The target is a Gfo/Idh/MocA family oxidoreductase from Eubacteriales.

Target sequence: MKVHFAVAGCGVISRFHLDAIRSIEDAALCGVYDPVEASARAAAQAYGTRAYPDYDALLADPQVDAVCICTPSHLHAPLALQAVAAGKHVLIEKPVALTLEDCDAVAAAARAAGVQVGVVSQLRYGPAVARVKRALESGALGRITRCDLYMKYFRPQSYYDSGTWRGTQAMDGGGALMNQGIHGVDLVRYLMGPADSIYALSGTLVRDIEVEDTLTAVVAWHCGAQGVIQASVGDYPGFPRRIELNGESGTIILEEDRIVKWEVAGDSAYHIYEQEPAPEVRSHSEAGAIDPSGHVAQLRNFIDAVRGEGTLLVDEAEGRKALALVLAAYRSAAEGKPVVL

Starting minibinder: GFRAKAIRIAPHTLRIDVEIDPDATDETVAWVLNDTVELAWEGNLRYTDADEEDDDEDFETWDDVDDDDFEEMPGYRVAQRGNHYVLLVPVGR

Predicted structure:
Amino acid sequence: MKVHFAVAGCGVISRFHLDAIRSIEDAALCGVYDPVEASARAAAQAYGTRAYPDYDALLADPQVDAVCICTPSHLHAPLALQAVAAGKHVLIEKPVALTLEDCDAVAAAARAAGVQVGVVSQLRYGPAVARVKRALESGALGRITRCDLYMKYFRPQSYYDSGTWRGTQAMDGGGALMNQGIHGVDLVRYLMGPADSIYALSGTLVRDIEVEDTLTAVVAWHCGAQGVIQASVGDYPGFPRRIELNGESGTIILEEDRIVKWEVAGDSAYHIYEQEPAPEVRSHSEAGAIDPSGHVAQLRNFIDAVRGEGTLLVDEAEGRKALALVLAAYRSAAEGKPVVL
Amino acid sequence: GFRAKAIRIAPHTLRIDVEIDPDATDETVAWVLNDTVELAWEGNLRYTDADEEDDDEDFETWDDVDDDDFEEMPGYRVAQRGNHYVLLVPVGR
């Protein structure tokens, strides 16, 4: 039995959802919605589907089982709450909401309505991340001393000028760390478990925007390890996301979903040259040369959960964890001192 | 719909050929092109290097486009022939 989706939000992220839905035999696309009607019409024409005239029409459609929410962040919680109240399952982009209180409100509403709310965490589904997670769980690195996250990205000023919501506090809820960095924060939180404290510096150094384009933080991980989180949209020319894990018995370095260093003492040697390179995804997608594979994996897990044939790997309680760390970093920067989590 | 193919033609420049259904409205064309440029700026487009063999046998690129065909846009250049567009997009991460 197919799960029928509508997509709310027709910006750049929507193409990942739309392509993923079209690639899965057990999924069907009912239509799209965007507060900007022209965007909905354009996406609908591009993908050969309907544009709902408003969100109420989408929610009233009895064929729609689930809503993918990929609007700007300030709309996430309101749209999720309305979908849940209408009995629709929700798959929502990070962050679930701009506050922890609103995340909790979404979670409570989902329980009351008996619907699934999944949080997009596509990077967790990568094979390199899976290998690193297994190595950590098996104790292969011994006592972990460090986990660092570098997100030294570049977005030109024209990127921020292309949308009225971009770089605003009210609509984005934050800058480089919240918007470009939250999936990297999700990864290190997933790999390392809880943080005990974070101390951050934040600034707007090179972009004409309301929110930070640069953030650097020191993290004390609960396991005893130390780390750095760096996020930027002004680090020309931009670099891959990089995670460095160091321990008593080994070091692993990830760039995107590719292990670039594997120095694990006593291991039977995973050789990085044997790791499958980023596959040439010959997209059957009409949306262009994107790689939707993480969203496909996420969507398969979500479909199984909606059918009662599996459990969501990342629900709103799990997704809340990355937001909590991001908000703690912002609070630390504003107060000028470490924040305990 | 539409289709796109990206080629890295210089260290920080992607060339993207986009073919859009000929009955697409101007707003659909603008949506497709704008989102494609944004994907490129975000590092979210898959591409091949200019020297690499291309096995996409069903996608024809506009091989004889020249500098006179391009219009300057904020942050990129675009050329059009019928329902075929070429984007030249400066990229980073």

All structures and binding outcomes here are computed predictions, untested by experiment.

## Trial 1: E42M

What happens when a helix glutamate becomes methionine? Before E42M, the binder's E42 lies against the target's R155 and Y159, hydrogen bonding to the latter. Predicted affinity is higher with the change, and this design becomes the current lead. M42 keeps both neighbours, reaches target V12 and makes a backbone hydrogen bond to R155. A flexible nonpolar chain probably suits this pocket better than a carboxylate, though new contacts elsewhere may contribute.

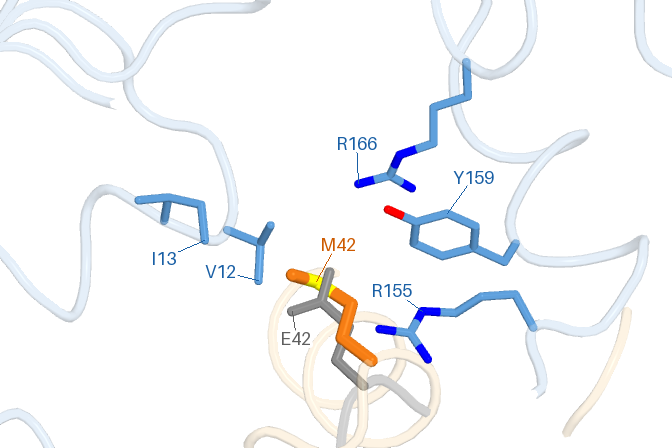
E42M beside target V12, R155 and Y159, with the old side chain gray, the new one orange and target residues blue. The close-ups each come from a single predicted structure, whose polar contacts are dashed; a bond that most other predictions lack is treated as absent in the text.

## Trial 2: W31F

Can one aromatic ring stand in for another? W31F replaces a helix tryptophan that hydrogen bonds to the target's C10 backbone and nestles among R15, A42, A43, A46 and Y47. The modelled interaction gets much weaker. F31 retains only the alanine contacts, suggesting that the site needs the indole's breadth, its NH donor, or both.

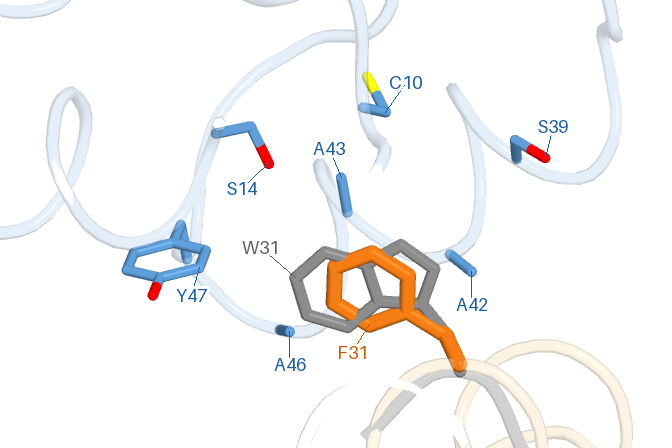
W31F with target C10, A42, A43, A46 and Y47.

## Trial 3: F2V

Does the binder's first strand need a ring, or just something hydrophobic? F2V shrinks a side chain resting on target R15, A46, Y47 and G288. The variant underperforms in silico. V2 merely grazes target S285, and the backbone hydrogen bond from binder G1 to target A46 disappears. Valine seems too short to span this surface.

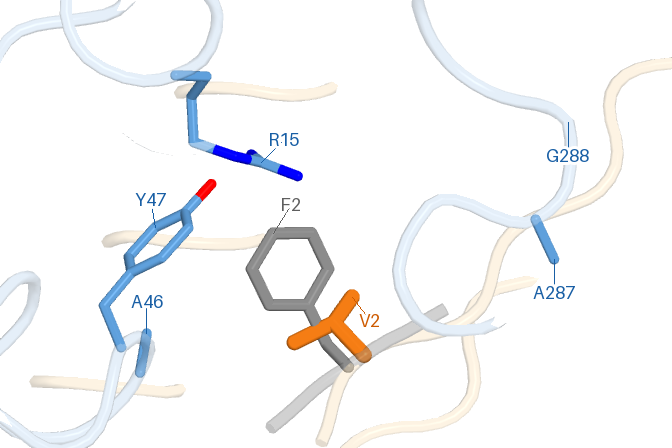
F2V with target R15, A46, Y47 and G288.

## Trial 4: T28S

How much can one methyl group matter? T28S removes it from a helix threonine that touches target A42, Q45 and A46 and hydrogen bonds to Q45. The change is predicted to be severely damaging. S28 still bonds to Q45 but leaves both alanines, the binder shifts, and its D23 and T25 lose their hydrogen bonds to Q45. The methyl probably seats this end of the helix.

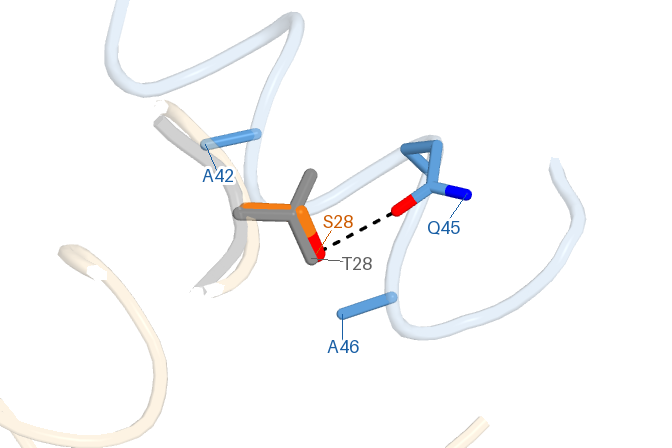
T28S with target A42, Q45 and A46.

## Trial 5: M42G

Is the backbone enough at binder position 42? M42G strips away the side chain lying against target V12, R155 and Y159. Predicted affinity is far lower. The backbone hydrogen bond to R155 survives, but the packing is gone. Glutamate and methionine both offer a long chain here, whereas glycine likely leaves a gap and loosens the helix.

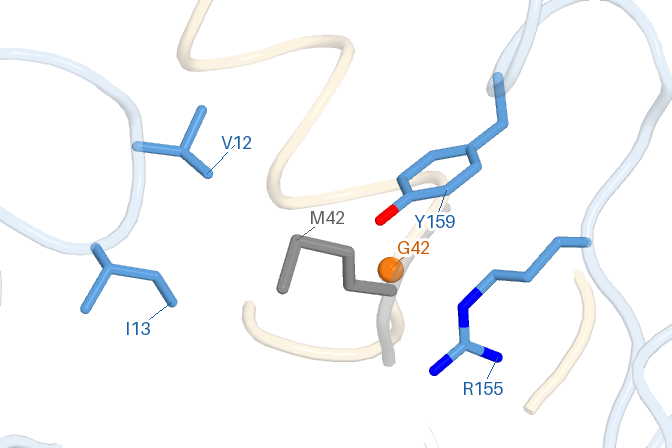
M42G with target V12, R155 and Y159.

## Trial 6: E27V

Could a small hydrophobe replace a charge near the start of the helix? E27V removes the binder's salt bridge with target R41. This is predicted to be strongly deleterious. The variant finds no reliable binding position, so its contacts cannot be read, but losing the charge pair is a plausible cause.

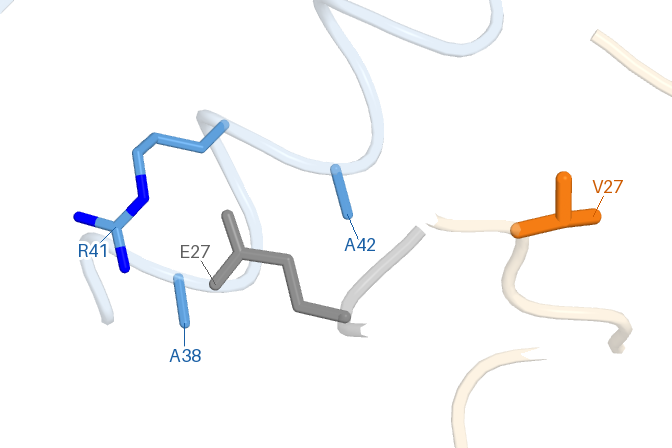
E27V overlaid on the earlier design's pose, with target A38, R41 and A42.

## Trial 7: D35N

What about neutralizing a different helix acid? D35N puts an amide in place of a carboxylate that sits against target V12 and R15. It outperforms in silico and joins E42M in the current lead. N35 touches only V12, and binder E38 loses a hydrogen bond to target S162, so the contacts do not explain the gain. Perhaps a neutral group is cheaper to bury beside valine.

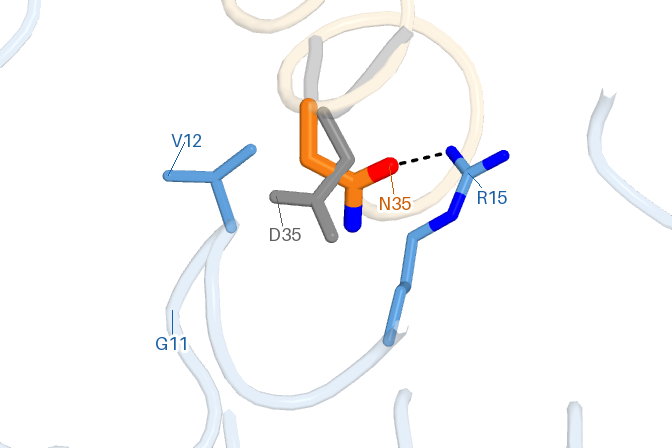
D35N with target G11, V12 and R15.

## Trial 8: K5E

Does reversing a charge on the first strand register? K5E alters a binder lysine with no lasting target contact. The change is predicted to be neutral and is not kept. E5 finds no steady partner either, which probably makes the sign of its charge unimportant.

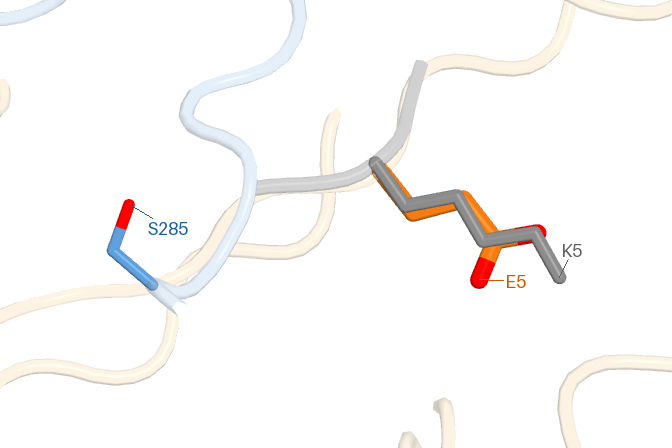
K5E with target S285.

## Trial 9: Y47F

What does a loop tyrosine's hydroxyl contribute? Y47F removes it from the binder's own Y47, which has no consistent contact with the target. Predicted affinity is about the same, so the current lead stands. F47 also stays clear, suggesting the hydroxyl has no interface role.

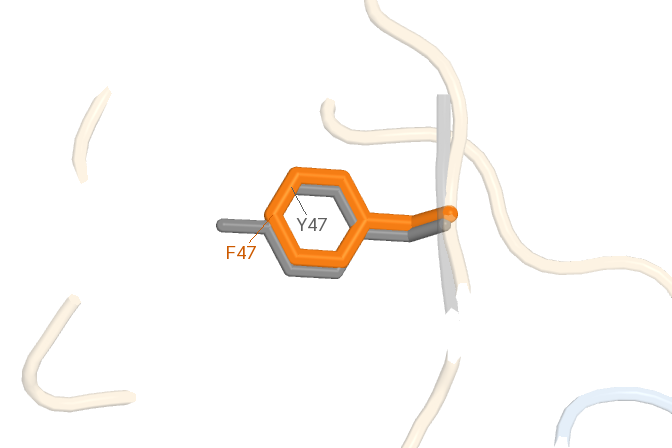
Y47F, with no target residue near enough to be drawn.

## Trial 10: P74D

How does a loop take to an added acid? P74D replaces a binder proline that only brushes target S158. The change is predicted to be tolerated, though it is not carried forward. D74 lands near the like-charged target D161, but water may screen the repulsion at this edge.

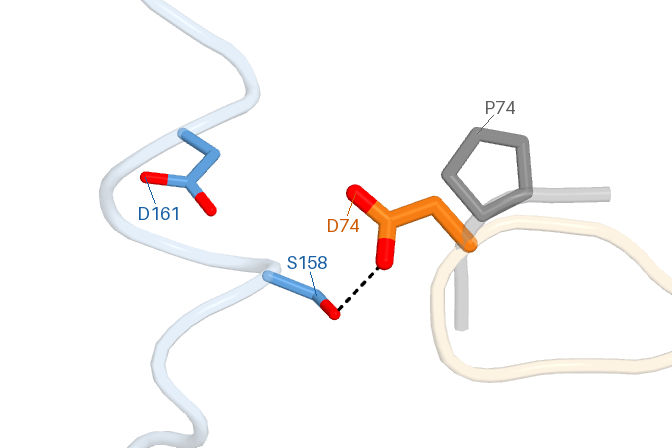
P74D with target S158 and D161.

## Trial 11: E27W

Can a large ring do the work of a salt bridge? E27W replaces the binder glutamate that touches target A38 and pairs with R41. It underperforms badly in silico. As with valine, no dependable arrangement of the complex emerges. Two very different sizes giving the same result points to the shared loss of negative charge.

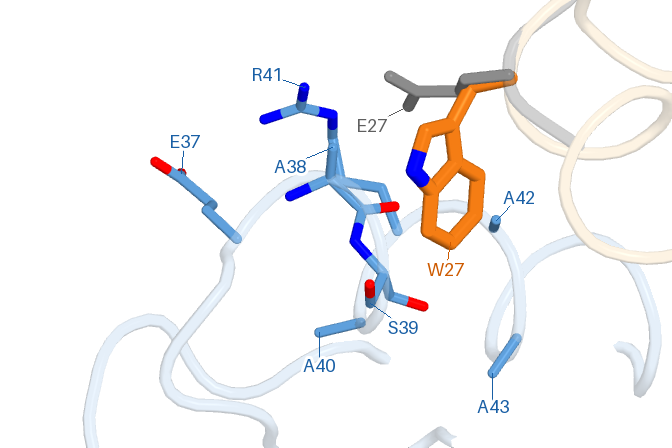
E27W overlaid on the earlier design's pose, with target A38, R41 and A42.

## Trial 12: E52T

Does a glutamate in a loop behave the same way? E52T changes a binder residue that holds no steady contact with the target. The modelled interaction is essentially unchanged, and the current lead stays. T52 is equally unengaged, while binder R46 gains a contact with target I290 to no evident effect. An acid without a partner appears dispensable.

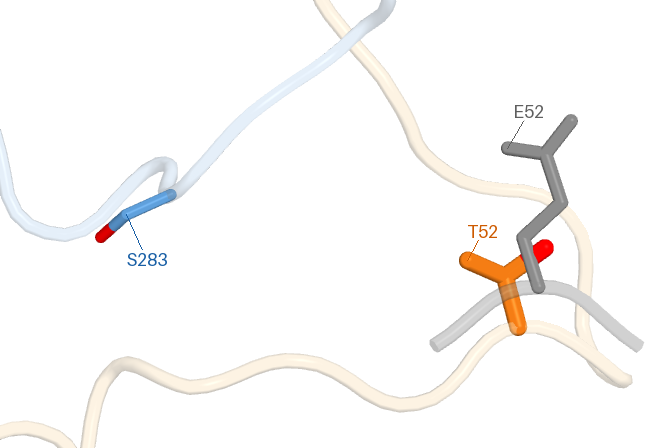
E52T with target S283.

## Trial 13: R93Q

What does the binder's terminal arginine supply? R93Q changes a residue that touches target P237 and G238 and bonds to P237 backbone to backbone. The swap is predicted to be neutral and is set aside. Q93 preserves that hydrogen bond and the G238 contact, so the main chain probably does the work.

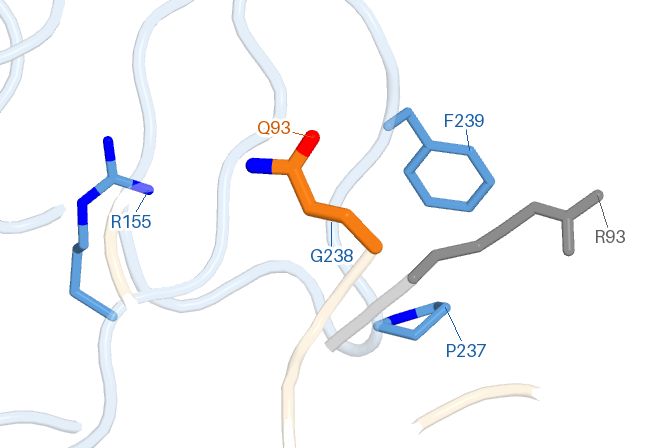
R93Q with target P237 and G238.

## Trial 14: F2S

Can a polar group substitute for aromatic packing? F2S removes the binder's ring from target R15, A46, Y47 and G288. The modelled interaction gets weaker. S2 hydrogen bonds to the target's A287 backbone, but the ring's contacts vanish, along with binder G1's bond to target A46. Serine and valine both seem to lack the necessary surface.

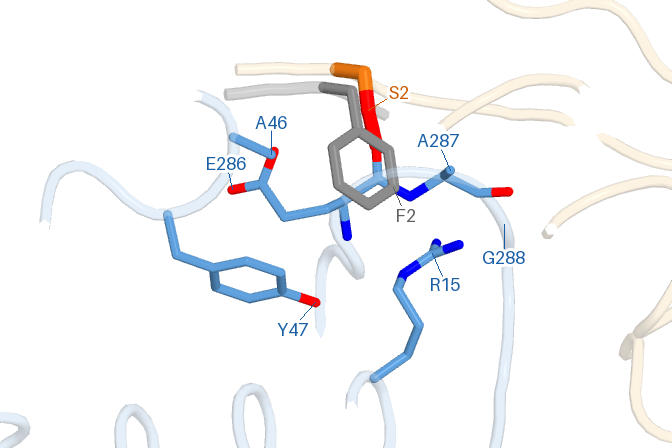
F2S with target R15, A46, Y47 and A287.

## Trial 15: L45V

How about shortening a hydrophobe just past the helix? L45V trims a binder leucine resting on target A289. Predicted affinity holds roughly level, and the change is not adopted. V45 scarcely reaches A289, while binder R46 picks up target I290. The leucine contact may be minor, or the new one may offset its loss.

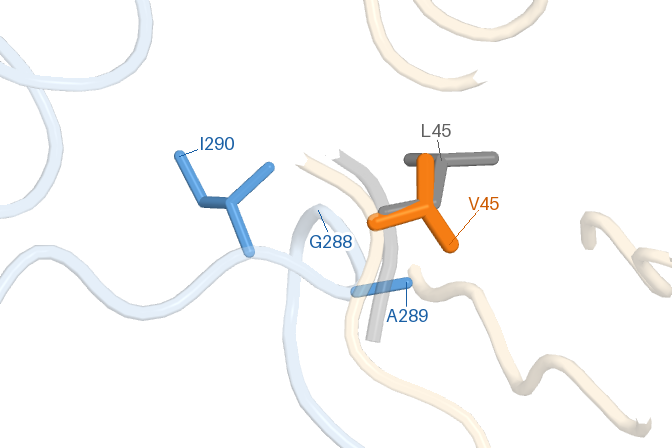
L45V with target G288, A289 and I290.

## What the target wants

The best design carries E42M and D35N. Its modelled interface is confident, and its predicted affinity is far higher than the starting design's.

Final sequence: GFRAKAIRIAPHTLRIDVEIDPDATDETVAWVLNNTVELAWMGNLRYTDADEEDDDEDFETWDDVDDDDFEEMPGYRVAQRGNHYVLLVPVGR

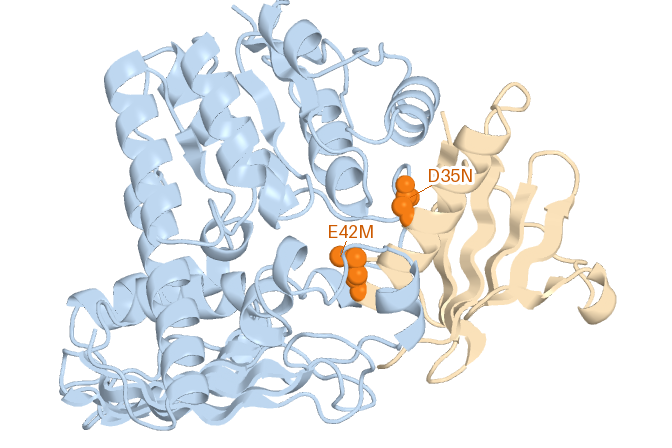
The final complex, with the target pale blue, the binder pale orange and the changed side chains as orange spheres.

The predictions favor a binder helix with an acid at 27 facing target R41, threonine at 28 against target A42 and A46, and tryptophan at 31 reaching the target's C10 backbone. Further along, they favor a neutral amide at 35 and a long nonpolar chain at 42, both beside target V12. The strand does best with a broad ring at position 2. Binder E38, L39 and W41 also contact the target, but their preferences are untested.

Binder positions 5, 45, 47, 52, 74 and 93 accept the substitutions tried without predicted benefit. The models argue against removing the charge at 27 and against shrinking the side chains at 2, 28, 31 or 42, even when a hydrogen bond survives or a new one forms.